Engineer: The target is a TlpA disulfide reductase family protein from Thiothrix: MTEINPPLAIPELKLPDMDDKLVDIESMKGKVVVVNFWATWCPPCRREMASLENLYQETKDKNVEVIAVNVGEDTDTVFPFINSLDVIPTFAVLLDKDSSAMKRWKARSLPTTYVVNAEGKVIYRAVGGREFDHPDVVNKIQSGLASD

The starting antibody Fv, numbered sequentially along each chain, is: VH: QVQLQQSDAELVKPGASVKISCKASGYDFTNYQTHWAKQKPEQGLEWIGYIYPRYGTIKYNEKFKGKATLTADKSSSTAYMQLNSLTSEDSAVYFCKRGTLDHWGQGTTLTVSS VL: DIQMTQSPASLSVSVGETVTITCRASENTKRFIAWYQQKQGKSPQLLVYAASFLADGVPSRFSGSGSGTQYSLKINSLQSEDFGSYYCQHNYGNLLTFGGGTRLEIK

Here is the predicted structure of the unmutated complex.
């Protein structure tokens, strides 16, 4: 992951989940938020999903959230795909049907993952797939929880 | 082509331990959860837990903690379930399965008899 | 843990009839529901996943529906090969719970 220093303010992220419930990243201030941009046709996106779920399971009680933002697809495509995965994600899956969030966040390729600290600023960016449950990666993500 | 081959039926005495194997072929074993389930003839299916070899993740149904121990050998693409302190209540057919949906082993019958 | 209550426990029906089997979850399973058929002495076979999607090779006379806590499997125009046991399963959170089963017998 590439460190972003100084940390950058995040763009808007307010999108529906697969049940049409609106999720706003602003409601997650005080937590570290891992924001992942992905699509069902993206093979490296599919390969990293299990590591994102393992990260989430290890850290959800430690003020870390994981949000997977699907780019350009609808519920009828995304939901059966999610249910067919080897490891079913339990973190939030949001729908960026018109790809406007992808553009605002400048995610120019998939997968692209951002780590947002507790103050709502980007501290890391990952372009391309990786093992998000690797201890070194988990430690870097958790470093965004508190200023100290 | 996906296949899960379980070990043969076991007849064991109360108090013993048994280790049931589940050998995977036709897919990348380490990248899938292997789940286990128990089926008594008239009580249906019960989930025991899973092991995910790539990430070292193991989850148990609370009912089976202490009873079952899940392990895996990546080099032989084989999952194992050990059952300890056997009683007649452990007599059942045990299945392994790939992931949460499809591809079941053929089942292993365990009979615990004095 | 999410509990699954399946009904009816058994049905006696004739070939050609339509059957509905229901499954109630103790919590919202967000449509992470599968349905299985099991013949005596065999492993379960997947019929439906994600509440309403047919597994490959499953005849169109099978259909799944539901949301929230209530789900159903419908079998239109029963065939002789459809007799056996049926189970619902949630797979929400990579944790599994099975319904108690429904034995479908020929009348």
């Amino acid at each position: 992951m590439t460190e972003i220093n100084p940390p950058l303010a995040i763009p808007e992220l307010k999108l529906p989940d697969m049940d049409d419930k609106l999720v706003d990243i602003e409601s997650m201030k005080g937590k570290v938020v891992v924001v992942n941009f992905w699509a069902t046709w993206c093979p490296p996106c599919r390969r990293e999903m299990a590591s994102l779920e393992n990260l989430y399971q290890e850290t959800k009680d430690k003020n870390v959230e994981v949000i997977a933002v699907n780019v350009g697809e609808d519920t009828d495509t995304v939901f059966p795909f999610i249910n067919s995965l080897d490891v079913i994600p339990t973190f939030a899956v949001l729908l960026d049907k018109d790809s406007s969030a992808m553009k605002r966040w400048k995610a120019r390729s998939l997968p692209t993952t951002y780590v947002v600290n507790a103050e709502g600023k980007v501290i890391y960016r990952a372009v391309g797939g990786r093992e998000f449950d690797h201890p070194d990666v988990v430690n870097k993500i958790q470093s965004g929880l508190a200023s100290d | 082509q996906v296949q899960l081959q379980q070990s043969d039926a076991e007849l064991v005495k109360p108090g013993a331990s048994v280790k049931i194997s589940c050998k995977a072929s036709g897919y990348d074993f380490t990248n899938y959860q292997t789940h286990w389930a128990k089926q008594k003839p008239e009580q249906g299916l019960e989930w025991i837990g899973y092991i995910y070899p790539r990430y070292g993740t193991i989850k148990y149904n609370e009912k089976f903690k202490g009873k079952a121990t899940l392990t895996a050998d990546k080099s032989s693409s084989t999952a194992y379930m050990q059952l300890n302190s056997l009683t007649s209540e452990d007599s059942a057919v045990y299945f392994c399965k790939r992931g949460t949906l499809d591809h079941w082993g053929q089942g292993t019958t365990l009979t615990v008899s004095s | 843990d999410i509990q699954m209550t399946q009904s009816p426990a058994s049905l006696s029906v004739s070939v050609g009839e339509t059957v509905t089997i229901t499954c109630r979850a103790s919590e919202n399973t967000k449509r992470f529901i599968a349905w299985y058929q099991q013949k005596q002495g065999k492993s379960p076979q997947l019929l439906v996943y994600a509440a309403s999607f047919l597994a490959d090779g499953v005849p169109s006379r099978f259909s799944g529906s539901g949301s929230g806590t209530q789900y159903s499997l419908k079998i239109n125009s029963l065939q002789s090969e459809d007799f056996g046991s049926y189970y619902c399963q949630h797979n929400y959170g990579n944790l599994l719970t099975f319904g108690g089963g429904t034995r479908l017998e020929i009348k």

Analyst: All structures and binding effects here are predictions, not measurements, and may be mistaken.

Engineer: What does VL F32V do in CDR-L1?

Analyst: The variant is predicted to bind more weakly. VL Phe32 rests against target Phe79, Ile82, Asn83 and Ile88. Valine probably cannot span that largely hydrophobic patch, and the complex has no reliable placement.

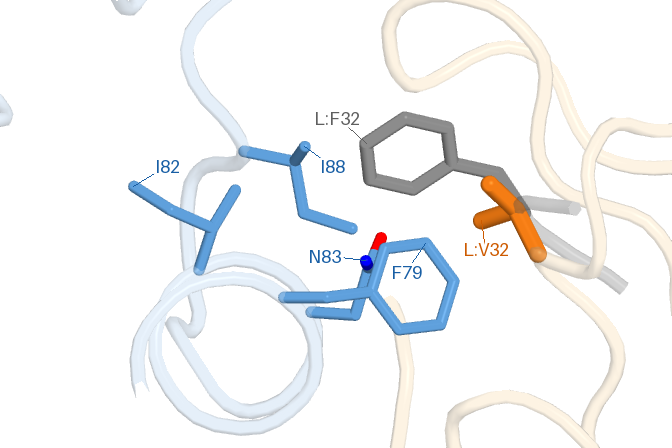
VL F32V near target Phe79, Ile82, Asn83 and Ile88, with the old side chain gray, the new one orange and target residues blue. Each close-up shows one of several predicted models, with close polar atoms joined by dashes; only those that persist from model to model count as bonds in the text.

Engineer: And VL F32M?

Analyst: Computed binding goes down, again without a dependable structure. Methionine is longer than valine but flexible, so the patch may need a flat ring as well as hydrophobicity.

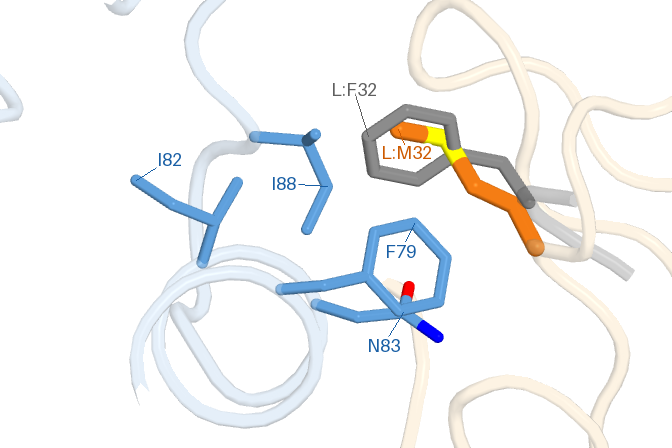
VL F32M with target Phe79, Ile82, Asn83 and Ile88.

Engineer: What about VH Y55F in CDR-H2 with VH G99N in CDR-H3?

Analyst: This variant ranks higher and becomes the baseline. Without the hydroxyl, VH Phe55 loses a hydrogen bond to target Glu131, but stays against Asn54 and Asp133 and adds target Ala50. VH Gly99 only grazes target Asp86, while asparagine also brushes Ser84 and Leu85. Elsewhere, VL Asn91 gains a hydrogen bond to target Asn83. Neither edit can be credited alone.

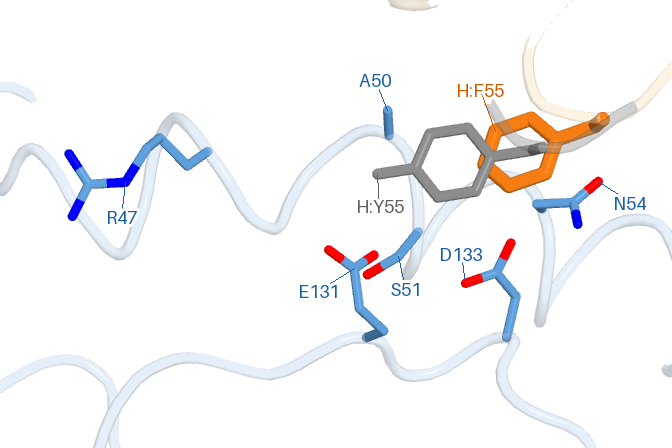
VH Y55F with target Ala50, Asn54, Glu131 and Asp133.

Engineer: How does VL N91Y fare in CDR-L3?

Analyst: It is a much poorer predicted binder. VL Asn91 hydrogen-bonds to target Asn83 and touches Ile88. Tyrosine yields no trustworthy pose, perhaps because its ring crowds a spot suited to a small amide.

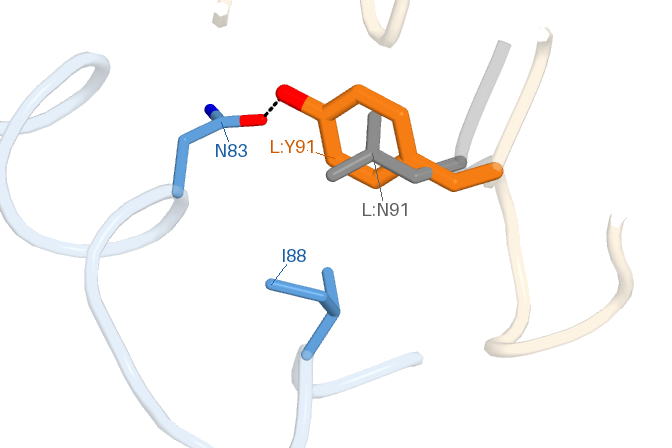
VL N91Y with target Asn83 and Ile88.

Engineer: What happens with VH Y52G in CDR-H2?

Analyst: It ranks lower. The VH Tyr52 ring covers target Val87, whereas glycine makes no lasting contact, and VH Phe55 also loses target Ala50. A new hydrogen bond from VH Tyr32 to target Asp86 apparently cannot repay the lost nonpolar packing.

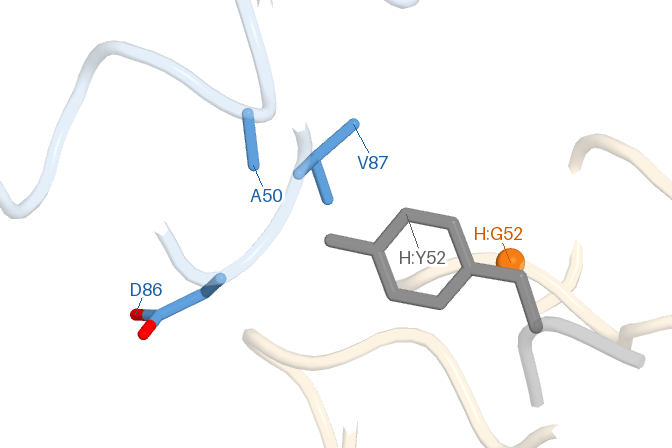
VH Y52G with target Ala50, Asp86 and Val87.

Engineer: And VL A50Q in CDR-L2?

Analyst: Computed binding goes down sharply. VL Ala50 nestles against target Phe79, Pro80 and Asn83, on a helix. Glutamine leaves the docking uncertain, and likely needs more room than the methyl group does.

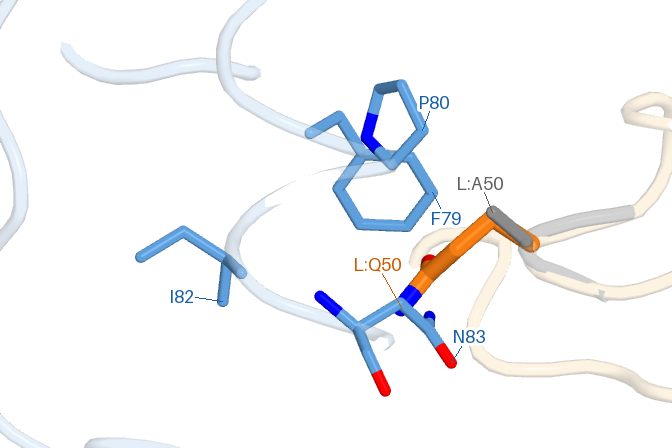
VL A50Q laid onto the baseline pose, with target Phe79, Pro80 and Asn83.

Engineer: What about VH T100K with VH L101F, both in CDR-H3?

Analyst: The pair is predicted to bind far more weakly. VH Thr100 lightly touches target Asn83 and Ile88, while lysine lies against Asp86 instead. VH residue 101 only skims target Asn83 and Ser84 either way. VH Asn99 gains a hydrogen bond to the target Asp86 backbone, but VL Asn91 loses its bond to target Asn83. This variant cannot separate the two edits.

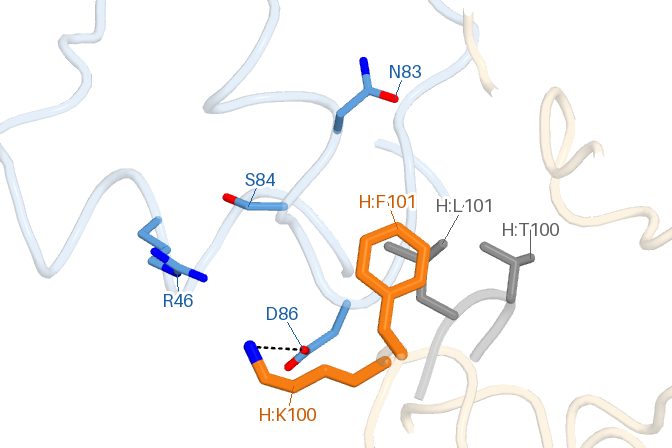
VH T100K and L101F, with the old binder laid onto the new pose, near target Asn83, Ser84 and Asp86.

Engineer: What does VL R31E do in CDR-L1?

Analyst: It ranks far lower, with no convincing bound structure. VL Arg31 leans on target Phe79 and, in the starting design, forms a salt bridge with target Asp19. Reversing the charge plausibly brings repulsion from that aspartate.

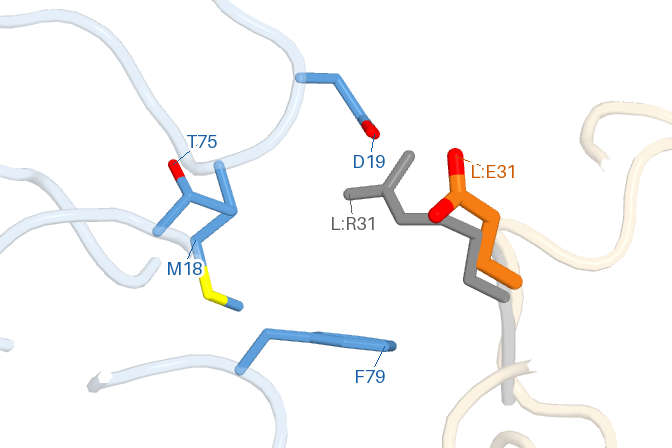
VL R31E laid onto the baseline pose, with target Met18, Asp19 and Phe79.

Engineer: And VH R54Y in CDR-H2 with VL F32Y?

Analyst: Computed binding is essentially unchanged, so the baseline stays. VH Arg54's salt bridge to target Glu131 becomes a hydrogen bond plus packing. VL Tyr32 keeps phenylalanine's contacts, consistent with a need for a ring, though the two edits could offset each other.

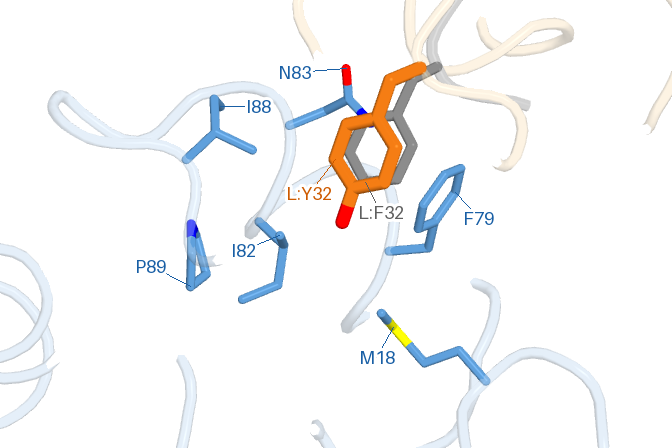
VL F32Y with target Phe79, Ile82, Asn83 and Ile88.

Engineer: How does VH L101F fare alone?

Analyst: It is a far poorer predicted binder, and its placement is unresolved. This edit could therefore account for the drop it shows alongside T100K. VH Leu101's faint contacts with target Asn83 and Ser84 do not explain the loss, though leucine may support the loop's shape.

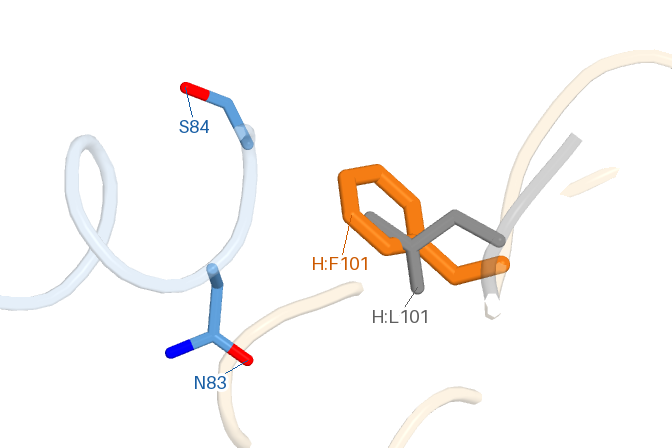
VH L101F with target Asn83 and Ser84.

Engineer: And VH T100L?

Analyst: That variant is predicted to bind more weakly. Leucine sits more fully against target Ile88 than threonine does, and VH Asn99 gains a hydrogen bond to target Asp86. The contacts give no reason for the decline, and show that touching more need not help.

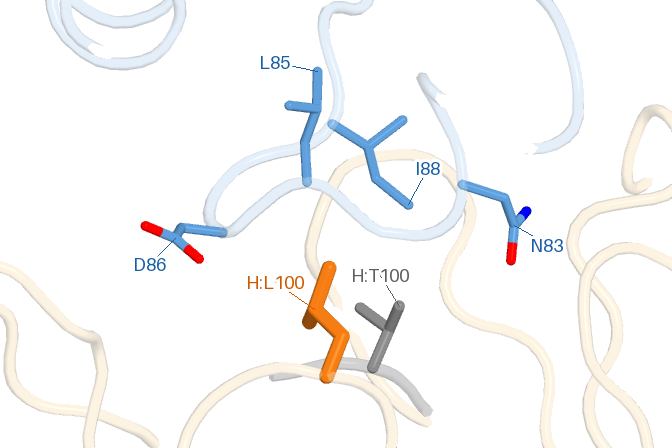
VH T100L with target Asn83, Asp86 and Ile88.

Engineer: What about VL A50M?

Analyst: Computed binding goes down steeply, with no credible pose. Both polar glutamine and nonpolar methionine fare badly in alanine's place against target Phe79, Pro80 and Asn83, suggesting that size is the limit.

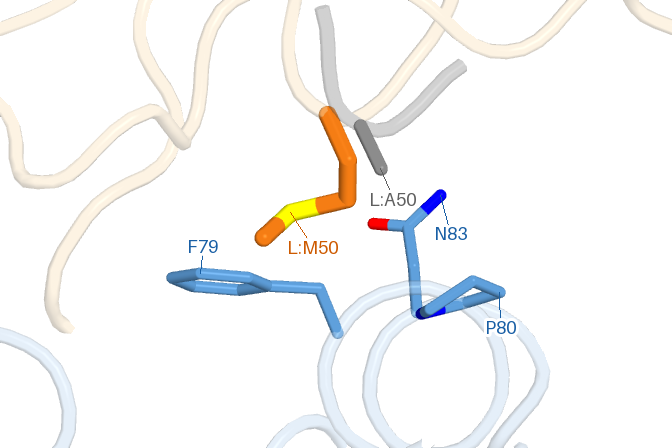
VL A50M with target Phe79, Pro80 and Asn83.

Engineer: What comes of VH Q33G in CDR-H1 with VH L101I?

Analyst: Together they rank much lower. VH Gln33 meets target Val87, while glycine merely brushes Asp86. VH Ile101 retains leucine's light contacts. Lost packing or altered branching in CDR-H3 could each be responsible.

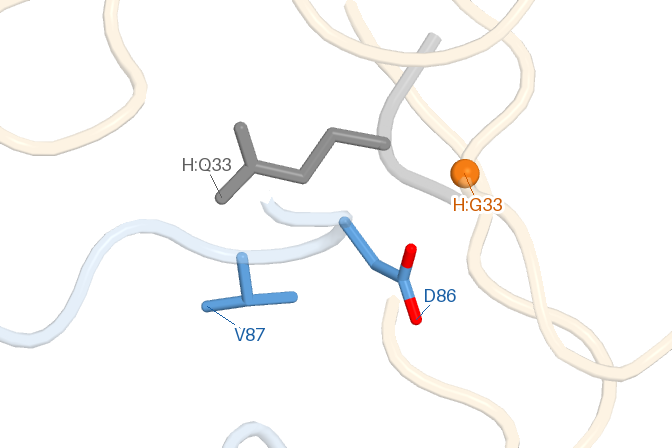
VH Q33G with target Asp86 and Val87.

Engineer: And VL F32S?

Analyst: It is predicted to bind much more weakly, and no bound arrangement is reliable. Small, polar serine presumably leaves target Phe79, Ile82 and Ile88 uncovered, whereas valine and methionine, which cost less, still offer some nonpolar surface.

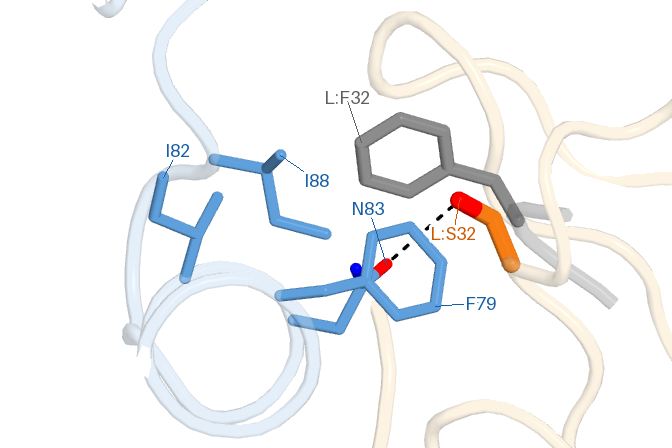
VL F32S with target Phe79, Ile82, Asn83 and Ile88.

Engineer: What does VH Y32S do in CDR-H1?

Analyst: It is a better predicted binder and the new baseline. VH Tyr32 presses against target Asp86, while serine hardly reaches it, and VH Asn99 now hydrogen-bonds to that aspartate. Removing the ring may let polar partners approach the carboxylate more favorably.

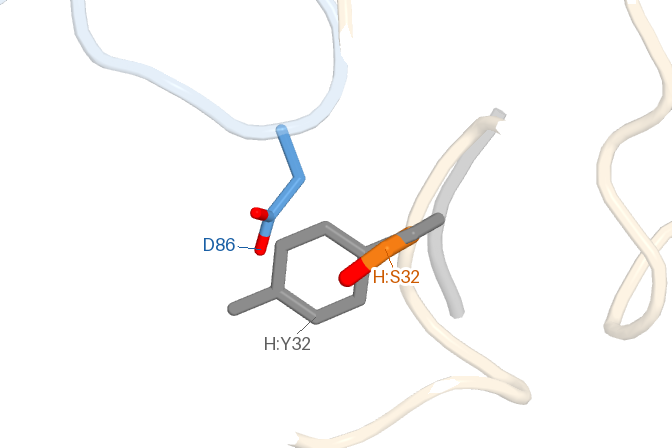
VH Y32S with target Asp86.

Engineer: And VL T29I in CDR-L1?

Analyst: Computed binding goes up, so this edit joins the baseline. Neither side chain has a steady target contact, and VH Gln33 and VL Phe32 lose packing with target Val87 and Ile82, respectively. The contacts leave the gain unexplained, though isoleucine might stabilize the loop.

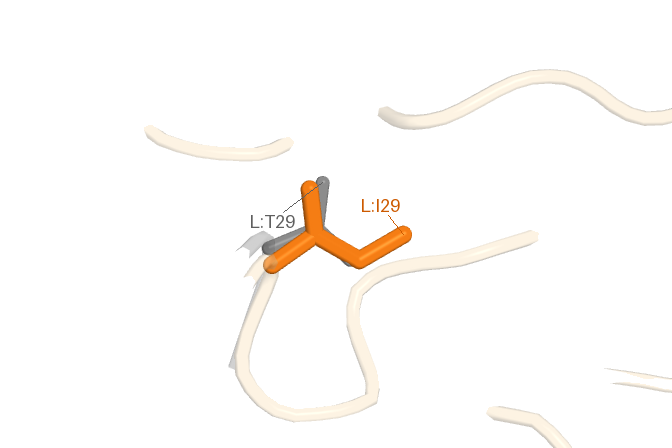
VL T29I, with no target residue close enough to draw.

Engineer: What about VH Q33H with VH R54H?

Analyst: The variant ranks far lower. VH residue 33 remains at the fringe of target Asp86 and Val87. VH His54 trades arginine's salt bridge with target Glu131 for a hydrogen bond to Asp133. VH Phe55 loses target Ala50, and VH Asn99 loses its bond to target Asp86. Histidine, shorter than arginine or tyrosine, may not reach the glutamate, but neither edit is isolated.

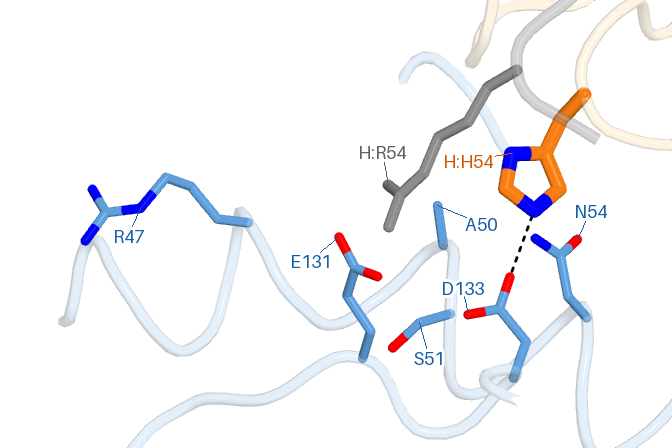
VH R54H with target Asn54, Glu131 and Asp133.

Engineer: Which design is best overall?

Analyst: The one carrying VH Y32S, Y55F and G99N with VL T29I. It has a confidently modelled interface and is predicted to bind far more tightly than the start: VH: QVQLQQSDAELVKPGASVKISCKASGYDFTNSQTHWAKQKPEQGLEWIGYIYPRFGTIKYNEKFKGKATLTADKSSSTAYMQLNSLTSEDSAVYFCKRNTLDHWGQGTTLTVSS VL: DIQMTQSPASLSVSVGETVTITCRASENIKRFIAWYQQKQGKSPQLLVYAASFLADGVPSRFSGSGSGTQYSLKINSLQSEDFGSYYCQHNYGNLLTFGGGTRLEIK

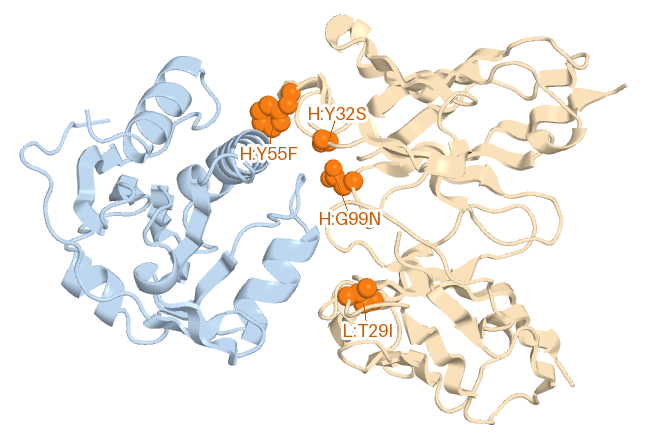
The final complex, with the target pale blue, the binder pale orange and side chains that differ from the start as orange spheres.

Engineer: What does this target want from a binder?

Analyst: Around target Phe79, Asn83 and Ile88, the predictions favor an aromatic ring at VL 32, a tiny side chain at VL 50 and a small hydrogen-bonding amide at VL 91. They favor arginine at VL 31 near target Asp19, and isoleucine at VL 29 away from the interface.

Target Asp86 appears to suit small polar partners, with VH Ser32 and Asn99 both hydrogen-bonding to it in the final model. VH Tyr52 covers target Val87, VH Arg54 pairs with target Glu131, and VH Phe55 lies against target Ala50, although Phe55 and Asn99 are supported only as a pair.

The predictions argue against removing the rings at VL 32 or VH 52, enlarging VL 50 or VL 91, making VL 31 acidic, or replacing VH Thr100 and Leu101 with bulkier residues, however light their contacts look.